Mutating a minibinder against a Sphingobacterium helix-turn-helix regulator

The target, a helix-turn-helix transcriptional regulator from Sphingobacterium (possibly just one domain): MVQLSFTATYIINKIKFLRFVLGISAEQLSANISMSDSYISSVESMANKSQYPHAILIKIADVLGCTVRDFYPPDEILLENDGEYITKTIISLSNLEDVKKVLTGLIDDGYFSKSRAFEDITKYLHINGKPESTVVKKGLEWTIENGLLTMNDGKFIAG

The starting binder, 86 residues long: SEEEKEEEFKKLVIQIAFAAIRAKRRLGAPTGEVQDAVEEIVEEAEGDADRLIDLAIAHYESDEGNPDVNAAVLAALREIREERSQ

Structure prediction before any mutation:
């Protein structure tokens, strides 16, 4: 298993989380920062030690309308993990707990202020027709059980 | 060539989506509707890049949402159109 610093791993996960919430594919983000189509997905891979150089973080922050600071952990977390190397574990829509976080992010961003069919959601997350769709369905069930979304006529909406 | 036109169109679709997302996020507005709008505009444009950017501008000109947000999105989209005409 590949190792990275805690902070580098955190930043990669934060950016991946953000692009999920914004409905942006790794390929779309790569193109928008003028890198090869596979650049973002390569950095997101657990099979290598790639991480984002500072110059690339600046470009990502600019195109996403935020700041480089937004990608870093809070100071308490940073200090607690300073100098620590960890397994490069990247969030995945194949993981139910990660799906719950992404769905909560979509709710917070206002994606569900409009009624959304299951197919709309899987298309937005760029997983239509993929096995991750099954995990997202379970995550949506969790949102209903916890009152975060309601379902009417097969569509999901906040409130 | 036909291949070059298709590539240009795809690049423009991405450019439009990111411009709207960036403008909205800078003003703290939700972005969940942007991909819906882009999908509708792409379908209507029928592969015509000039039509695509014009439809995107018309969309935000008619949007009944926050006028400051719409103005920021429109400024970015009009800049894209101006750059294409050079």
């Amino acid at each position: 298993m590949v190792q990275l610093s805690f902070t580098a791993t955190y930043i990669i996960n934060k950016i991946k989380f953000l692009r999920f919430v914004l409905g942006i594919s790794a390929e779309q983000l790569s193109a928008n920062i003028s890198m090869s189509d596979s650049y973002i997905s390569s950095v997101e891979s657990m099979a290598n030690k790639s991480q984002y150089p500072h110059a690339i973080l600046i470009k990502i922050a600019d195109v996403l309308g935020c700041t480089v600071r937004d990608f870093y952990p809070p100071d308490e977390i940073l200090l607690e993990n300073d100098g620590e190397y960890i397994t490069k574990t990247i969030i995945s829509l194949s993981n139910l707990e990660d799906v719950k976080k992404v769905l909560t992010g979509l709710i917070d961003d206002g994606y569900f202020s409009k009624s959304r069919a299951f197919e709309d959601i899987t298309k937005y997350l760029h997983i239509n027709g993929k096995p991750e769709s099954t995990v997202v369905k379970k995550g949506l069930e969790w949102t209903i059980e916890n009152g975060l979304l309601t379902m009417n006529d097969g569509k999901f909406i906040a409130g | 060539s036909e291949e070059e036109k298709e590539e240009e169109f795809k690049k423009l679709v991405i450019q439009i989506a990111f411009a709207a997302i960036r403008a909205k996020r800078r003003l703290g507005a939700p972005t969940g509707e942007v991909q819906d709008a882009v999908e509708e505009i792409v379908e209507e444009a029928e592969g015509d890049a000039d039509r695509l950017i014009d439809l995107a501008i018309a969309h935000y000109e008619s949007d009944e949402g926050n006028p400051d947000v719409n103005a920021a999105v429109l400024a970015a989209l009009r800049e894209i159109r101006e750059e294409r005409s050079q």

The site on the target includes a largely hydrophobic patch around Leu22, Ile24, Leu29 and Val63, with Asp62 alongside, and a more polar region around Asp109, Lys114, Arg116 and Lys123. The binder meets the former mainly with its first helix, and the latter with the following loop and second helix. All structures and binding effects here come from computation, not experiment.

Each candidate adds one binder mutation to the incumbent, meaning the best design so far.

Candidate 1. Glu39Gly removes a second-helix side chain that forms a salt bridge with the target's Lys123. With this mutation, the binder is predicted to bind about as tightly as before. Gly39 makes no lasting contact, so the bridge seems to contribute little, as is common for ion pairs that compete with water. The starting design remains the incumbent.

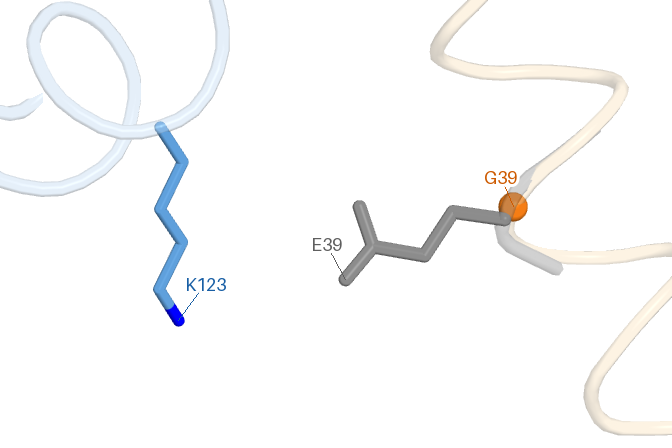
Glu39Gly beside the target's Lys123, with the old side chain in gray, the new one in orange and target residues in blue. Here and below, any dashes link polar atoms that lie close in one sampled model; the text counts only contacts that most of the models share.

Candidate 2. Phe18Asn replaces a first-helix ring that lies against the target's Ile24, Gln28, Leu29, Asn32 and Val63. In the prediction, this binder falls far short of the incumbent. No reliable bound arrangement emerges. A small polar amide is probably a poor substitute for an aromatic ring on this greasy surface, and Phe18 stays.

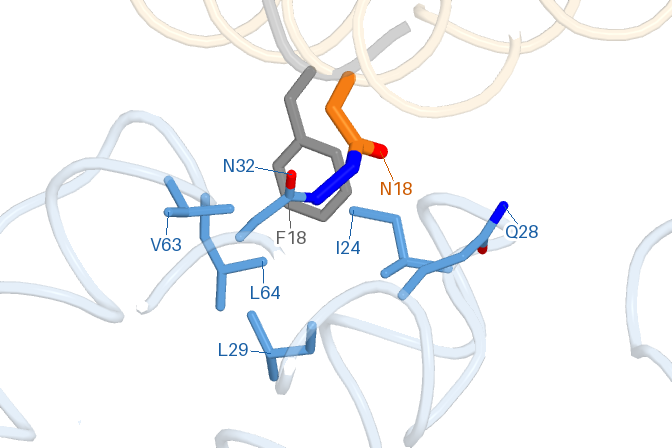
Phe18Asn with the target's Ile24, Gln28, Leu29, Asn32, Val63 and Leu64.

Candidate 3. Pro30Asp changes a loop residue that only grazes the target's Asp109 and Gly110. The mutation appears highly detrimental to modelled binding. The binder cannot be placed with confidence, so I can only infer the cause: proline may hold the loop in shape, and the new carboxylate may repel Asp109. Pro30 is kept.

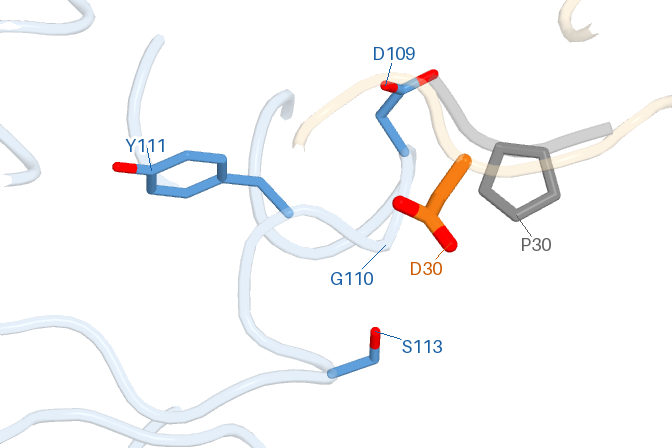
Pro30Asp with the target's Asp109, Gly110, Tyr111 and Ser113.

Candidate 4. Arg26His swaps out a first-helix arginine that pairs with the target's Asp62 and rests on Gly65. This is unfavorable for predicted binding. His26 merely brushes Gly65, and the salt bridge is gone. Being shorter and mostly uncharged at neutral pH, histidine likely lacks both the reach and the charge that Asp62 calls for. Arg26 stays.

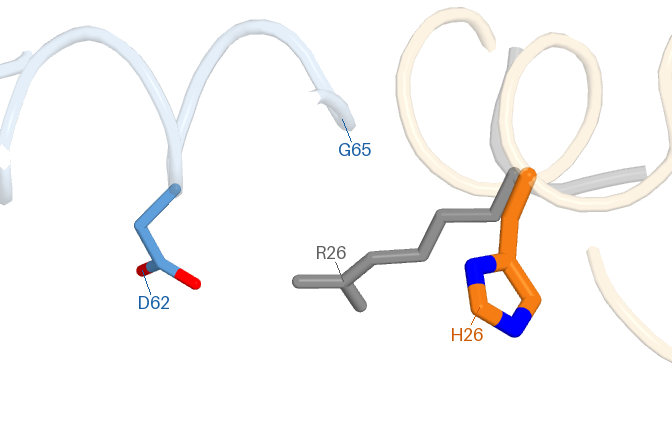
Arg26His with the target's Asp62 and Gly65.

Candidate 5. Arg22Val alters a first-helix residue that leans on the target's Val63. Computed affinity following this mutation turns out much lower. There is no trustworthy model of the complex to inspect. Valine is hydrophobic, but it may be too short to cover the same surface, and its branching near the backbone suits helices poorly. The incumbent keeps Arg22.

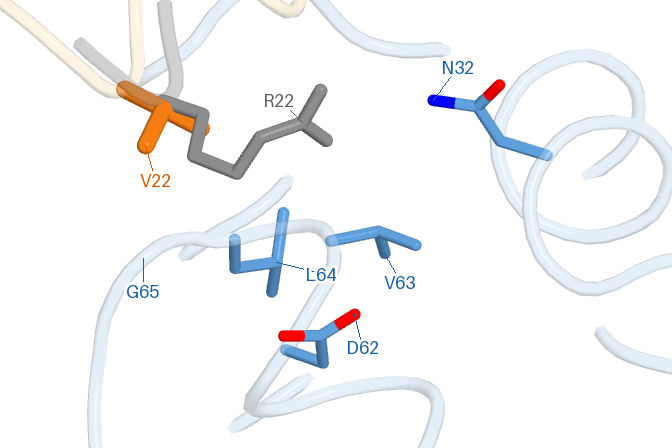
Arg22Val with the target's Asn32, Asp62, Val63, Leu64 and Gly65.

Candidate 6. Gly32Glu adds a side chain in the loop, where the binder's backbone hydrogen-bonds to the target's Arg116. With it, the binder is expected to bind far less tightly. Its placement on the target becomes uncertain. An acid near an arginine sounds attractive, but the loop may have no room here, or may need a backbone shape that favors glycine. Gly32 stays.

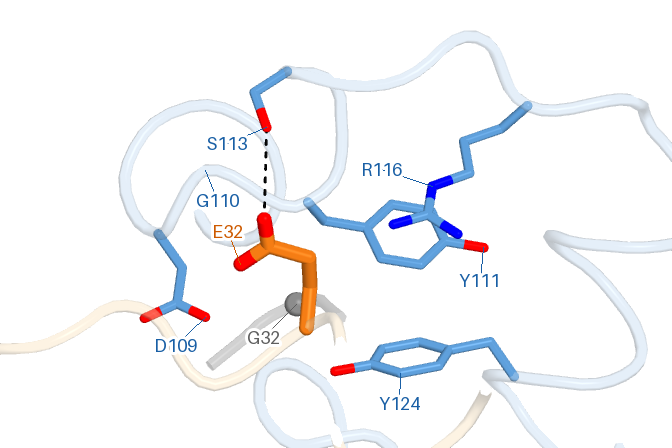
Gly32Glu with the target's Asp109, Gly110, Tyr111, Ser113, Arg116 and Tyr124.

Candidate 7. Lys24His changes a first-helix residue that has no persistent contact with the target. This binder is predicted to outperform the incumbent, and takes its place. His24 stays clear of the target too, but contacts appear elsewhere: the binder's Phe18 reaches Leu64, its Gly32 forms a backbone-to-backbone hydrogen bond with Asp109, and its Glu33 hydrogen-bonds to Ser113. The mutation may subtly adjust how the binder sits, though the contacts do not show how.

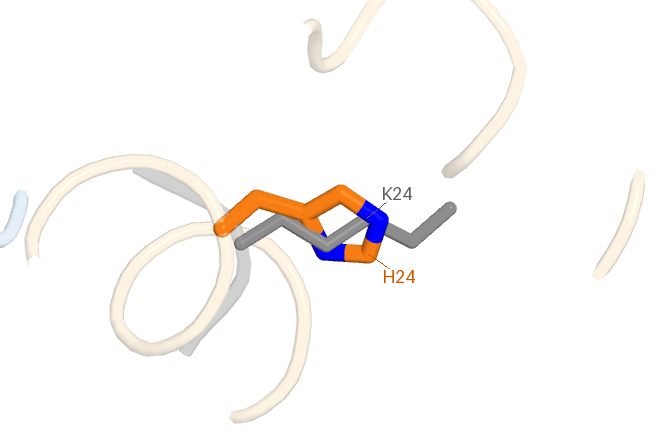
Lys24His, with no target residue near enough to be drawn.

Candidate 8. Glu33Trp puts a large ring early in the second helix, where glutamate hydrogen-bonds to the target's Ser113 and lies against Lys114. The mutation appears very damaging to computed binding. Yet Trp33 keeps both interactions. Elsewhere, the binder's Arg22 gains a hydrogen bond to the backbone of Asp62, while its Phe18 loses touch with Leu64. The bulk may shift the binder, but these changes hardly explain so large a drop. The mutation is discarded.

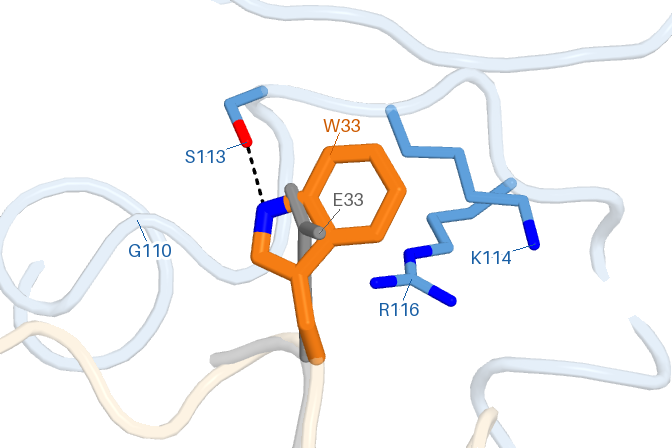
Glu33Trp with the target's Gly110, Ser113, Lys114 and Arg116.

Candidate 9. Gln35Glu turns an amide into an acid at a second-helix position that hydrogen-bonds to the backbone of the target's Leu22 and Gly23 and sits against Tyr124. This is strongly unfavorable for predicted binding. No convincing complex results. Glutamine can donate hydrogen bonds to backbone carbonyls and charged glutamate cannot, which probably explains why such a similar shape fares so differently. Gln35 stays.

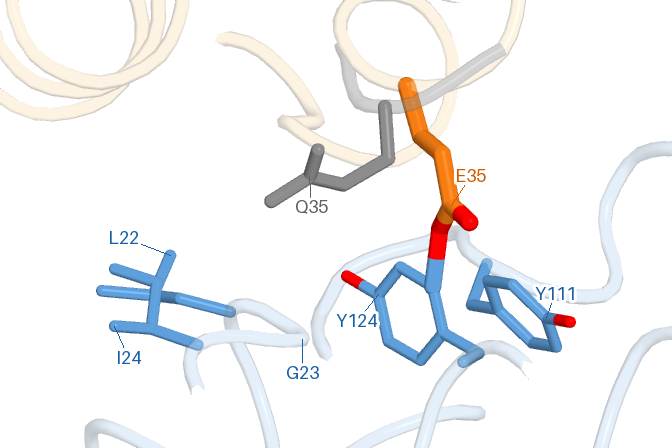
Gln35Glu with the target's Leu22, Gly23, Ile24, Tyr111 and Tyr124.

Candidate 10. Phe18Leu puts an aliphatic side chain in place of the ring, which now touches the target's Ile24, Gln28, Leu29, Asn32, Val63 and Leu64. Modelled affinity comes out much lower. Leu18 still meets Ile24, Asn32 and Val63, but misses the rest. The binder's Ile14 also leaves Asn32 and its Glu39 loses the Lys123 bridge, although its Arg22 gains a hydrogen bond to the Asp62 backbone. Taken with Phe18Asn, this suggests that the patch needs breadth as well as hydrophobicity. Phe18 is retained.

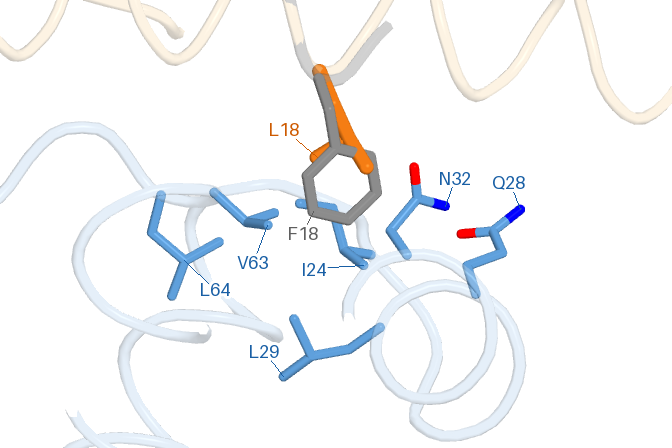
Phe18Leu with the target's Ile24, Gln28, Leu29, Asn32, Val63 and Leu64.

Candidate 11. Glu33Leu returns to the glutamate that hydrogen-bonds to the target's Ser113 and rests on Lys114. With this mutation, the binder is predicted to bind more tightly, and it becomes the incumbent, carrying His24 and Leu33. Leu33 keeps the Lys114 contact without the hydrogen bond, and the binder's Ile14 slips away from Asn32. Leucine plausibly suits the hydrocarbon stem of the lysine, being less polar than glutamate and less bulky than tryptophan.

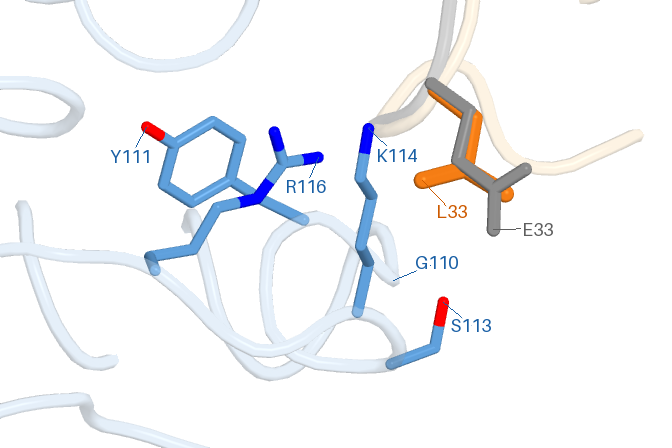
Glu33Leu with the target's Gly110, Tyr111, Ser113, Lys114 and Arg116.

Candidate 12. Lys11Leu changes a first-helix residue with no stable hold on the target. In the calculation, this binder performs much like the incumbent. Leu11 finds no partner either, so its hydrophobicity presumably goes unused. The binder's Ile14 regains contact with the target's Asn32, to no evident benefit, and Lys11 stays.

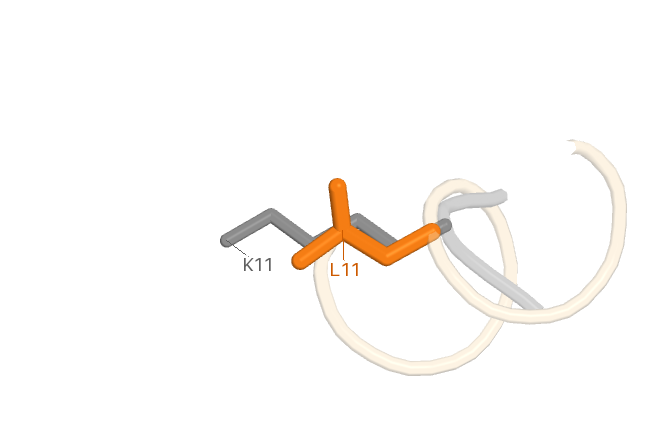
Lys11Leu, with no target residue close enough to show.

Candidate 13. Glu44Ala trims a second-helix side chain that does not steadily engage the target. The mutation appears inconsequential for predicted binding. Ala44 likewise makes no regular contact, and alanine sits comfortably in helices, so there is probably little to gain or lose. The incumbent is unchanged.

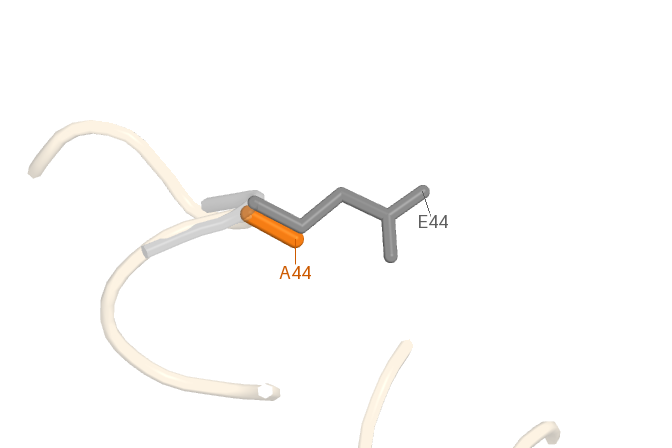
Glu44Ala, with no target residue within drawing distance.

Candidate 14. Gly32Gln places a neutral polar side chain on the loop glycine, whose backbone now hydrogen-bonds to both Asp109 and Arg116 of the target. This is very unfavorable for computed binding. As with glutamate, the modelling yields no dependable complex, which suggests that charge alone was not the problem. Gly32 is kept.

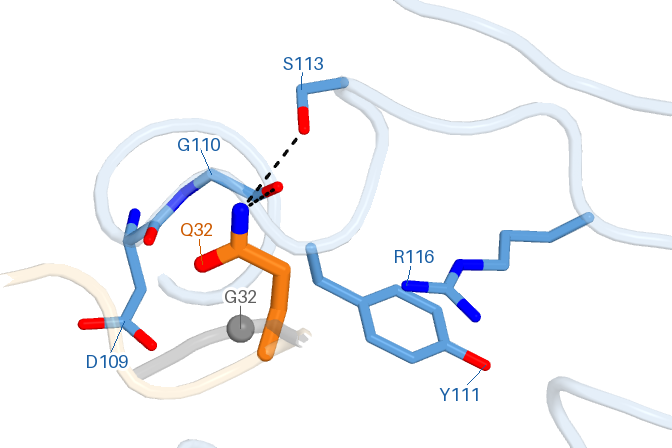
Gly32Gln with the target's Asp109, Gly110, Tyr111, Ser113 and Arg116.

Candidate 15. Gly32Leu tries a hydrophobic side chain on that same stretch of backbone, bonded to the target's Asp109 and Arg116. Predicted affinity turns out far lower. Again the binder has no well-defined position. Acidic, neutral polar and hydrophobic replacements all fare badly, which points to tight space or a glycine-specific backbone shape. The incumbent stands.

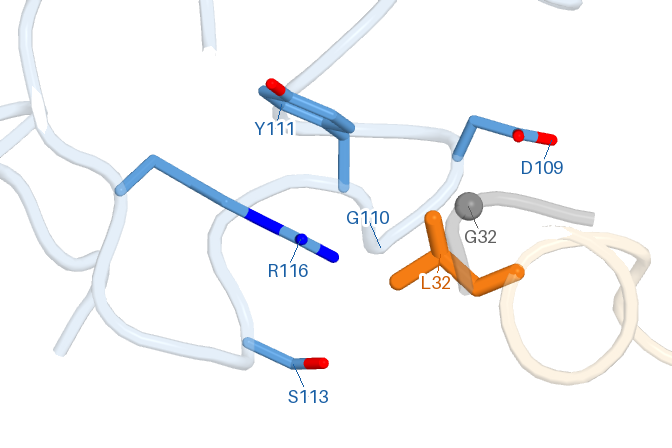
Gly32Leu with the target's Asp109, Gly110, Tyr111, Ser113 and Arg116.

The best design overall is candidate 11, which carries Lys24His and Glu33Leu. It is predicted to bind far better than the starting design, and its interface is modelled with confidence.

Its sequence: SEEEKEEEFKKLVIQIAFAAIRAHRRLGAPTGLVQDAVEEIVEEAEGDADRLIDLAIAHYESDEGNPDVNAAVLAALREIREERSQ

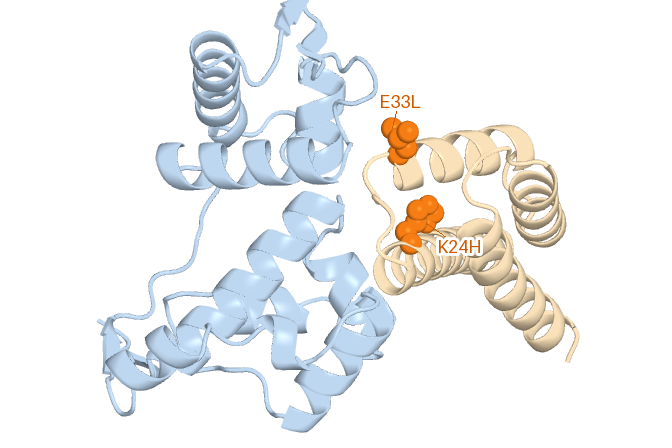
The whole final complex, with the target in pale blue, the binder in pale orange and the side chains that differ from the start as orange spheres.

So what does this target want? On the binder's first helix, the predictions favor a broad aromatic ring at 18 for the target's patch around Ile24, Leu29 and Val63, a long arginine at 22, and another at 26 to pair with Asp62. Histidine is preferred to lysine at 24, apparently for indirect reasons. In the loop, they favor Pro30 and Gly32, with the glycine backbone bonding to the target's Asp109 and Arg116. On the second helix, they favor a medium-sized hydrophobic residue at 33 against Lys114, and a hydrogen-bond donor at 35 for the backbone of Leu22 and Gly23.

The binder's Ile14, Ile21, Arg25, Thr31 and Asp36 also form part of the modelled interface, but their importance is untested. Positions 11, 39 and 44 tolerate the mutations tried. The predictions argue against shortening the side chains at 18, 22 or 26, introducing an acid at 30 or 35, replacing glycine at 32, or putting something as large as tryptophan at 33.